# Shaping a minibinder interface on the thioesterase YbgC

The surface covered by the binder combined a helical face, bearing both charged and nonpolar side chains, with neighboring, largely hydrophobic strands. It belonged to the acyl-CoA thioester hydrolase YbgC from Muribaculaceae, and the 76-residue minibinder met it mainly through helices 3 and 4. All structures and binding effects were computed rather than measured.

Target sequence: MNIPEAKFEFHHRTPVQTRFNDVDMFGHLNNSVYMQFADLAKMHYFRQFMGGEFDPRRLGVVVANINCDFYAPAYIDDRLEVLTAVVSIANSSLVMEQRIIDERSQVKCICRTVMVGFNVATAQAEPISNQWRRDLSAYEGRELSK

Starting binder: SKYDGMSMEELWEKIRELADKASPELKAFVDYVRSFKNDEKYFKEAAEFILEALENKNYRLAFFYLSIILMRAYSQ

The two are predicted to dock like this:
């Protein structure tokens, strides 16, 4: 199975804890648990970006799409980490890639998420804020805007 | 954590209480997300992030965390 090469460096790692109820009857981590780990890692990632101007009538960014590819089973005793990076930022959306790896750096799962800037009052997409563009690009160490 | 031992319902009520202090829009969004079912273990972990953001008055981040939970509920 060919694992796609990452063309950028991951700067963010989130250790995650597996539990007995996370595995199926074959001892494999349930696919839904991979996605929950990825979600929690998104929360760890974005926690770093505190502050900025807040207008509750225009609230922010929503997850629009998640695609996950599964490359290898994980087991309850595996020590897993989620690697998280923002890959690119378009006008009203950004793309995030996450990889779930074990202690031997074997890739279990790759998730790609599209997030969309969103105005609650109009229910319409909005441009990704310039603050986020700057903060994310600085954290990732490269220009993310397309 | 200071939210250890709270039930899902107690956590939702605390989230709603803090969101109400921020705006009617955020409170309404909390109520909307709350109407969907989520895994209890997952929700309790996510609620820690949501409560931390709300207590620090980082309402943009709280809204973002809530949107992650909402998307997870749609995919279940």
């Amino acid at each position: 199975m060919n694992i796609p090469e990452a063309k950028f460096e991951f700067h963010h790692r989130t250790p995650v804890q597996t539990r007995f109820n996370d595995v199926d009857m074959f001892g494999h981590l349930n696919n839904s648990v991979y996605m929950q780990f990825a979600d929690l890692a998104k929360m760890h990632y974005f926690r770093q970006f505190m502050g900025g101007e807040f207008d509750p009538r225009r609230l922010g960014v929503v997850v629009a799409n998640i695609n996950c590819d599964f490359y290898a089973p994980a087991y309850i005793d595996d020590r897993l980490e989620v690697l998280t990076a923002v890959v690119s930022i378009a006008n009203s959306s950004l793309v995030m890639e996450q990889r779930i790896i074990d202690e031997r750096s074997q890739v279990k799962c790759i998730c790609r998420t599209v997030m969309v800037g969103f105005n609650v009052a109009t229910a319409q997409a909005e441009p990704i804020s310039n603050q986020w563009r700057r903060d994310l690009s600085a954290y990732e160490g490269r220009e993310l805007s397309k | 954590s200071k939210y250890d031992g709270m039930s899902m319902e107690e956590l939702w009520e605390k989230i709603r209480e803090l969101a109400d202090k921020a705006s009617p829009e955020l409170k309404a969004f909390v109520d909307y997300v709350r109407s969907f079912k989520n895994d209890e273990k997952y929700f309790k972990e996510a609620a820690e992030f949501i409560l931390e953001a709300l207590e620090n008055k980082n309402y943009r981040l709280a809204f973002f965390y809530l949107s992650i939970i909402l998307m997870r509920a749609y995919s279940q």

Every mutation was in the binder, and each variant was compared with the parent sequence, the best design up to that point.

## 1. N58->K and F64->L

Loop residue N58 grazed target F49, M50 and G51, while F64 in helix 4 lay against target F46, V61 and M115. The variant was predicted to bind much worse. No reliable bound structure emerged, leaving the loss unexplained.

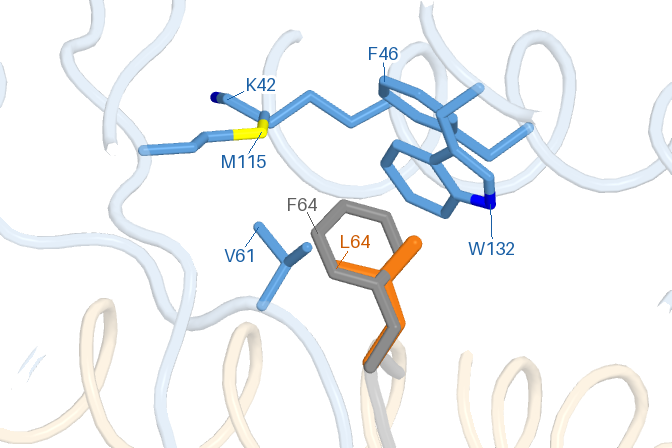
F64->L overlaid on the parent's pose near target F46, V61 and M115, with the old side chain gray, the new one orange and target residues blue. Throughout, dashed lines are the polar contacts of just the one model drawn; the text goes by what most predictions agree on, which may be fewer bonds.

## 2. K41->E and I69->Q

K41 in helix 3 formed a salt bridge with target D22 beside the like-charged R19, and I69 brushed target M43. Predicted binding was greatly reduced. The placement became uncertain, perhaps because glutamate repelled D22.

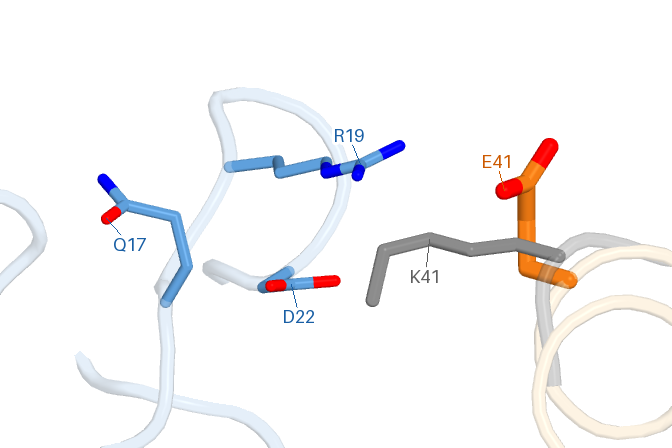
K41->E overlaid on the parent's pose near target Q17, R19 and D22.

## 3. E45->I, Y59->F and I68->Q

E45 touched target L40, Y59 met target F54, and I68 nestled among target D39, K42 and M43. A large predicted loss followed, with no dependable pose. Burying a polar amide at position 68 may have been costly.

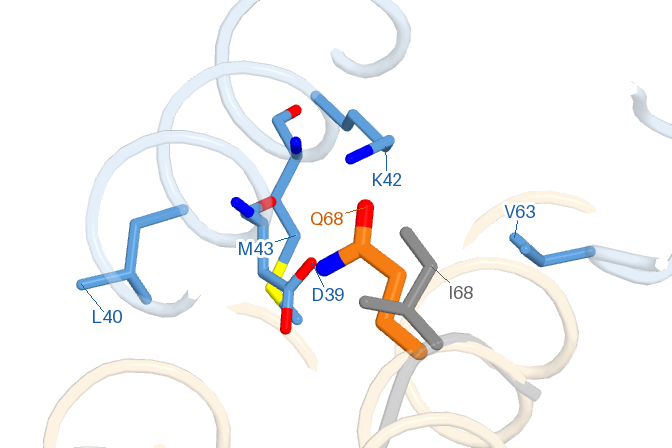
I68->Q overlaid on the parent's pose near target D39, K42 and M43.

## 4. Y42->D and R60->L

Y42 covered target Q36, D39 and L40 and hydrogen-bonded to D39, while R60 rested on target F54 and W132. This pair was predicted to bind far worse and could not be placed reliably. Aspartate probably sacrificed the ring's packing while bringing negative charge toward D39.

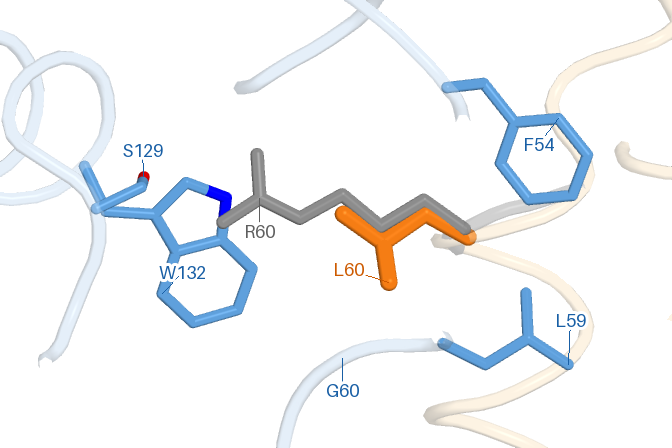
R60->L overlaid on the parent's pose near target F54 and W132.

## 5. K41->Y, Y59->W and Y65->W

K41 paired with target D22, Y59 touched target F54, and Y65 lay on target M43, hydrogen-bonding to its backbone. Predicted binding was sharply reduced, and the pose became uncertain. Loss of the salt bridge or crowding by the larger rings could have been responsible.

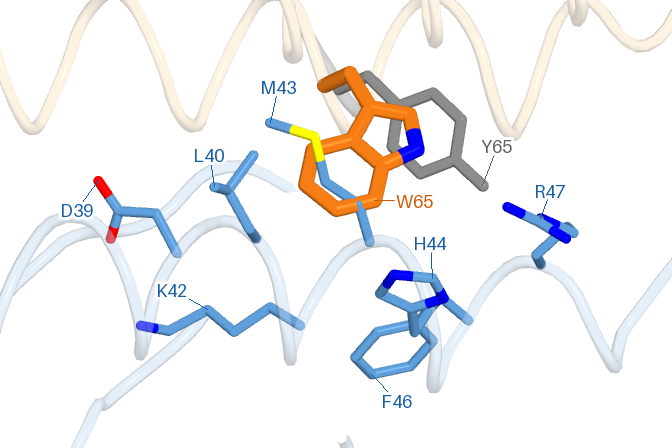
Y65->W overlaid on the parent's pose near target M43, F46 and R47.

## 6. Y42->R, F49->K and F63->Y

Y42 engaged target D39, F49 spanned target M43, H44 and R47, and F63 contacted target L59, V62 and V120. The result was a large predicted loss without a credible complex. Trading two rings for positive charges, one near target R47, plausibly disrupted the helical contact.

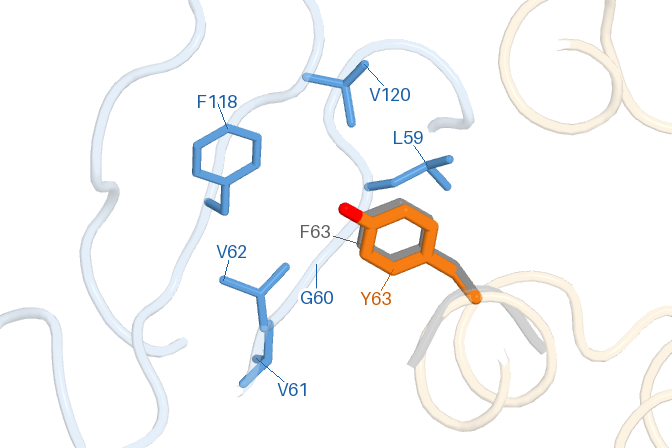
F63->Y overlaid on the parent's pose near target L59, V62 and V120.

## 7. A46->R and E52->K

In helix 3, A46 sat against target M43 and E52 formed a salt bridge with target R47. The variant was predicted to bind much worse, with no settled pose. Arginine may have overfilled the alanine's space, and lysine may have repelled R47.

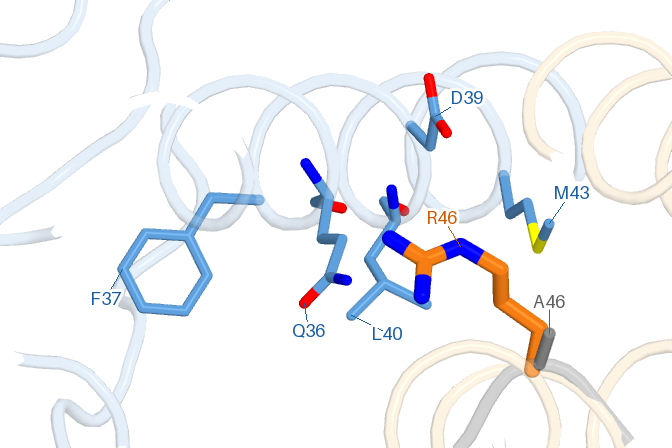
A46->R overlaid on the parent's pose near target D39, L40 and M43.

## 8. N58->H and R72->S

N58 skimmed the target loop around M50, while R72 leaned on target M35 and paired with D39. Predicted binding was heavily reduced, and no reliable complex formed. Serine was probably too short to replace either arginine contact.

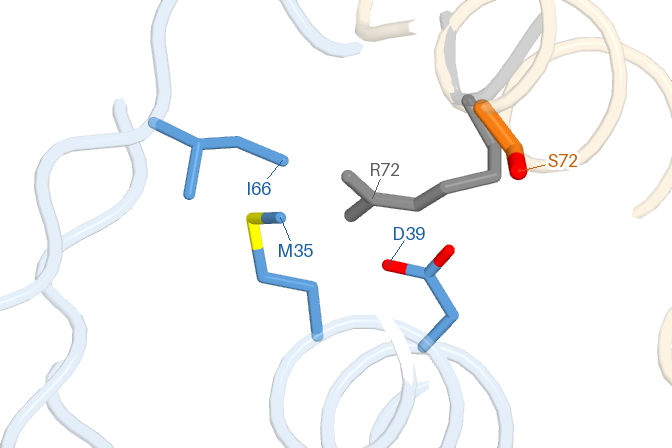
R72->S overlaid on the parent's pose near target M35 and D39.

## 9. K41->R and R60->P

K41 bridged to target D22, and R60, near the start of helix 4, touched target F54 and W132. The pair gave a large predicted gain and became the parent sequence.

R41 kept the salt bridge and added a hydrogen bond to the target's Q17 backbone. P60 retained F54 but lost W132, while binder E52 and L61 gained contact with target M50. Arginine offers more hydrogen-bond donors than lysine, and proline often suits a helix's first turn, so either could have helped.

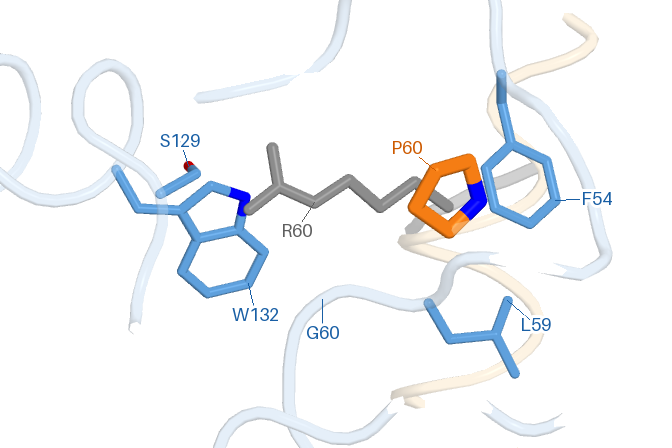
R60->P with target F54, L59 and W132.

## 10. N58->K, F64->L and Y65->F

N58 lightly touched target M50, and F64 met target F46, V61 and M115. Y65 lay on target M43 and hydrogen-bonded to the backbone of M43 and R47. Predicted binding was improved, and all three mutations joined the parent sequence.

K58 lay along M50 and hydrogen-bonded to its backbone, and L64 kept the old partners while adding target V62. F65 gave up the hydrogen bonds but contacted both M43 and F46, suggesting that nonpolar packing sufficed there. N58->K and F64->L had fared badly in variant 1, so their effect apparently depended on F65, on R41 and P60, or on a combination.

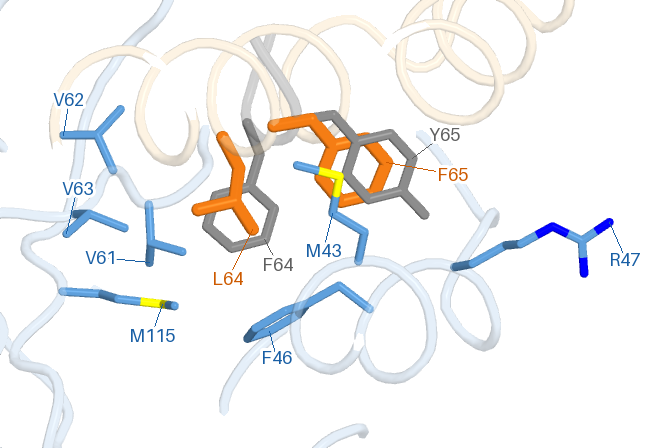
F64->L and Y65->F with target M43, F46, V61, V62 and M115.

## 11. Y42->L, F65->L and I68->L

All three residues faced the target's helical surface: Y42 at Q36, D39 and L40, F65 at M43 and F46, and I68 at D39, K42 and M43. The variant was predicted to bind far worse and lacked a dependable pose. Hydrophobicity alone seemed insufficient, since leucine changed each shape and could not hydrogen-bond to D39.

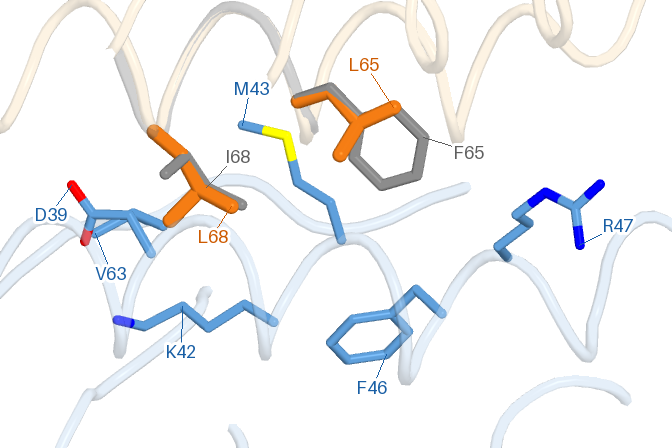
I68->L and F65->L overlaid on the parent's pose near target K42, M43 and F46.

## 12. E52->D and K57->R

E52 touched target R47 and M50 and formed a salt bridge with R47, whereas loop residue K57 had no persistent partner. Predicted binding was essentially unchanged, so the parent sequence stayed.

D52 lost the packing but kept the bridge, and R57 remained unengaged. Amid small contact shifts elsewhere, charge appeared to matter more than length at position 52.

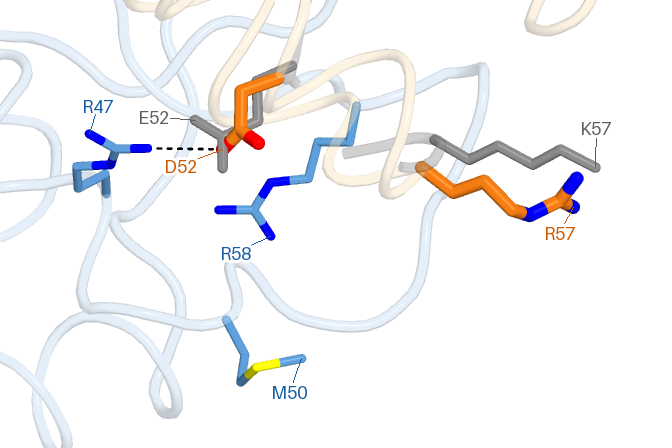
E52->D and K57->R with target R47, M50 and R58.

## 13. E25->V, Y42->S and R72->M

E25 in helix 2 touched target A121, while Y42 and R72 both made polar contacts with target D39. A large predicted loss resulted, with no reliable placement. Removing both partners of that aspartate was a plausible cause.

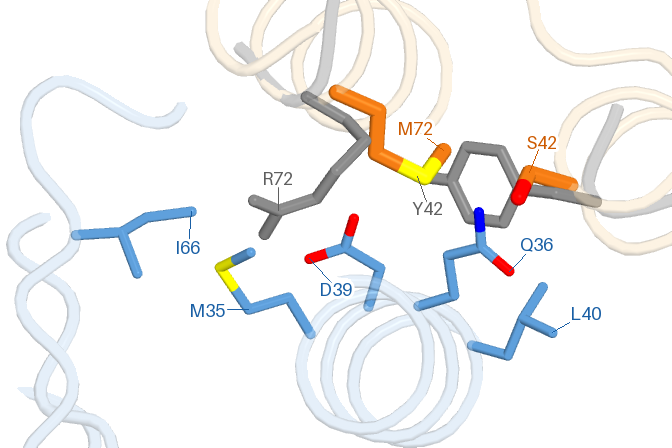
Y42->S and R72->M overlaid on the parent's pose near target M35, Q36 and D39.

## 14. F49->A and L61->F

Binder F49 covered target M43, H44 and R47, and L61 met target M50 and W132. Predicted binding was about the same, and neither mutation was kept.

A49 lost H44, while F61 added target F46 and F49 to its partners. Extra packing at one position may have offset the loss at the other.

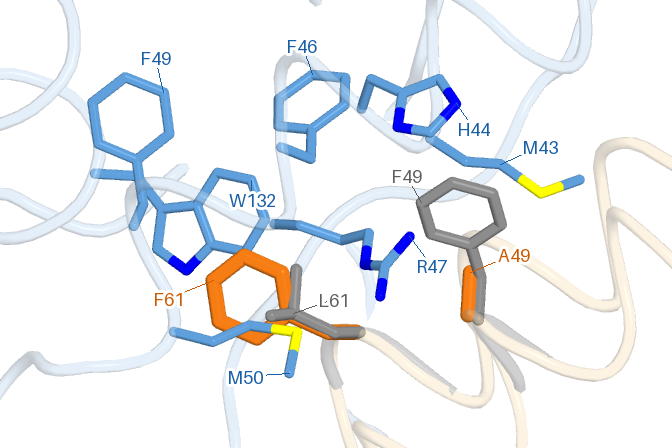
L61->F and F49->A with target H44, F46, M50 and W132.

## 15. A46->M and F49->H

A46 and binder F49 both lay on target M43, with F49 also reaching H44 and R47. Predicted binding was greatly reduced.

M46 added target D39 and L40, H49 exchanged R47 for L40, and binder Y42 lost L40. Since alanine had been tolerated at 49, at least alongside F61, crowding by methionine or histidine's polarity seemed likelier causes than removal of the phenyl ring.

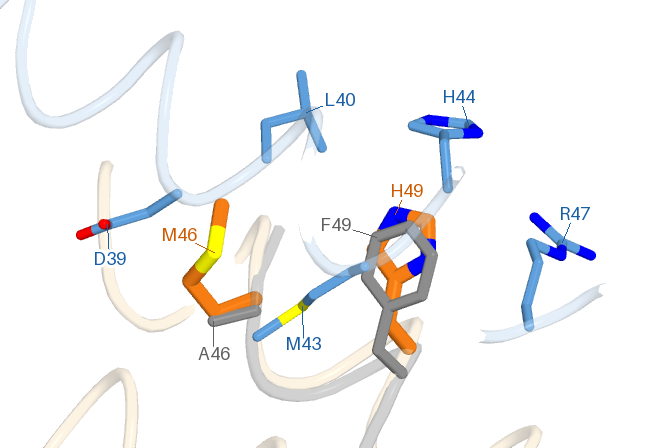
F49->H and A46->M with target D39, L40, M43 and H44.

## 16. K58->Y and F65->Y

K58 hydrogen-bonded to the backbone of target M50, and F65 rested on target M43 and F46. The variant was predicted to bind much worse, without a trustworthy pose. Losing the lysine contact may have hurt. Alternatively, Y65 may have suited F64 better than L64, a pairing also present in variant 1.

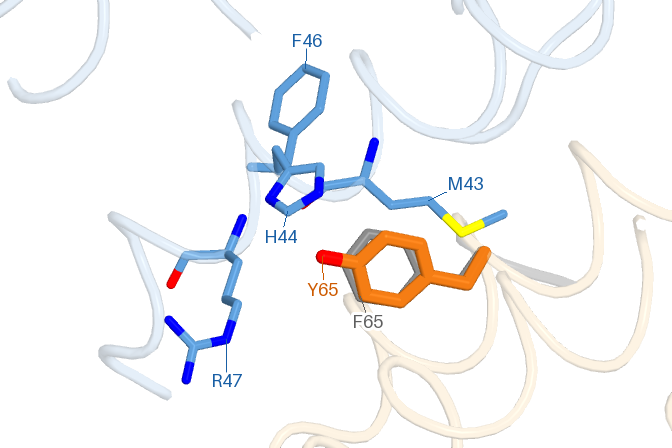
F65->Y overlaid on the parent's pose near target M43, F46 and R47.

## The resulting design

Variant 10 was the best overall, carrying K41->R, N58->K, R60->P, F64->L and Y65->F. Its interface was modelled with confidence, and it was predicted to bind far better than the starting design.

Final binder: SKYDGMSMEELWEKIRELADKASPELKAFVDYVRSFKNDERYFKEAAEFILEALENKKYPLAFLFLSIILMRAYSQ

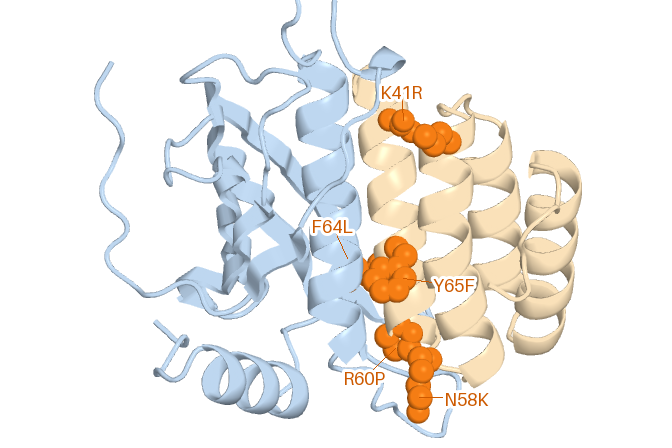
The final complex, with the target pale blue, the binder pale orange and mutated side chains as orange spheres.

## What this target wants from a binder

The predictions favored a nonpolar center on helix 4, with binder L64, F65 and I68 covering target M43, F46 and V61, and F63 and M71 extending over the strands. Near target M50, they favored lysine at 58 and proline at 60, with leucine or phenylalanine at 61.

Around this center, the preferred designs had arginine at 41 for target D22, an acid at 52 for target R47, and both Y42 and R72 for target D39. Position 46 appeared to need a small side chain and 49 a nonpolar one.

Predicted losses accompanied charge reversal at the salt bridges, bulk at 46 and every replacement of Y42, I68 or R72. Because no mutation was tested alone, these preferences were inferred from combinations and could shift with the surrounding sequence.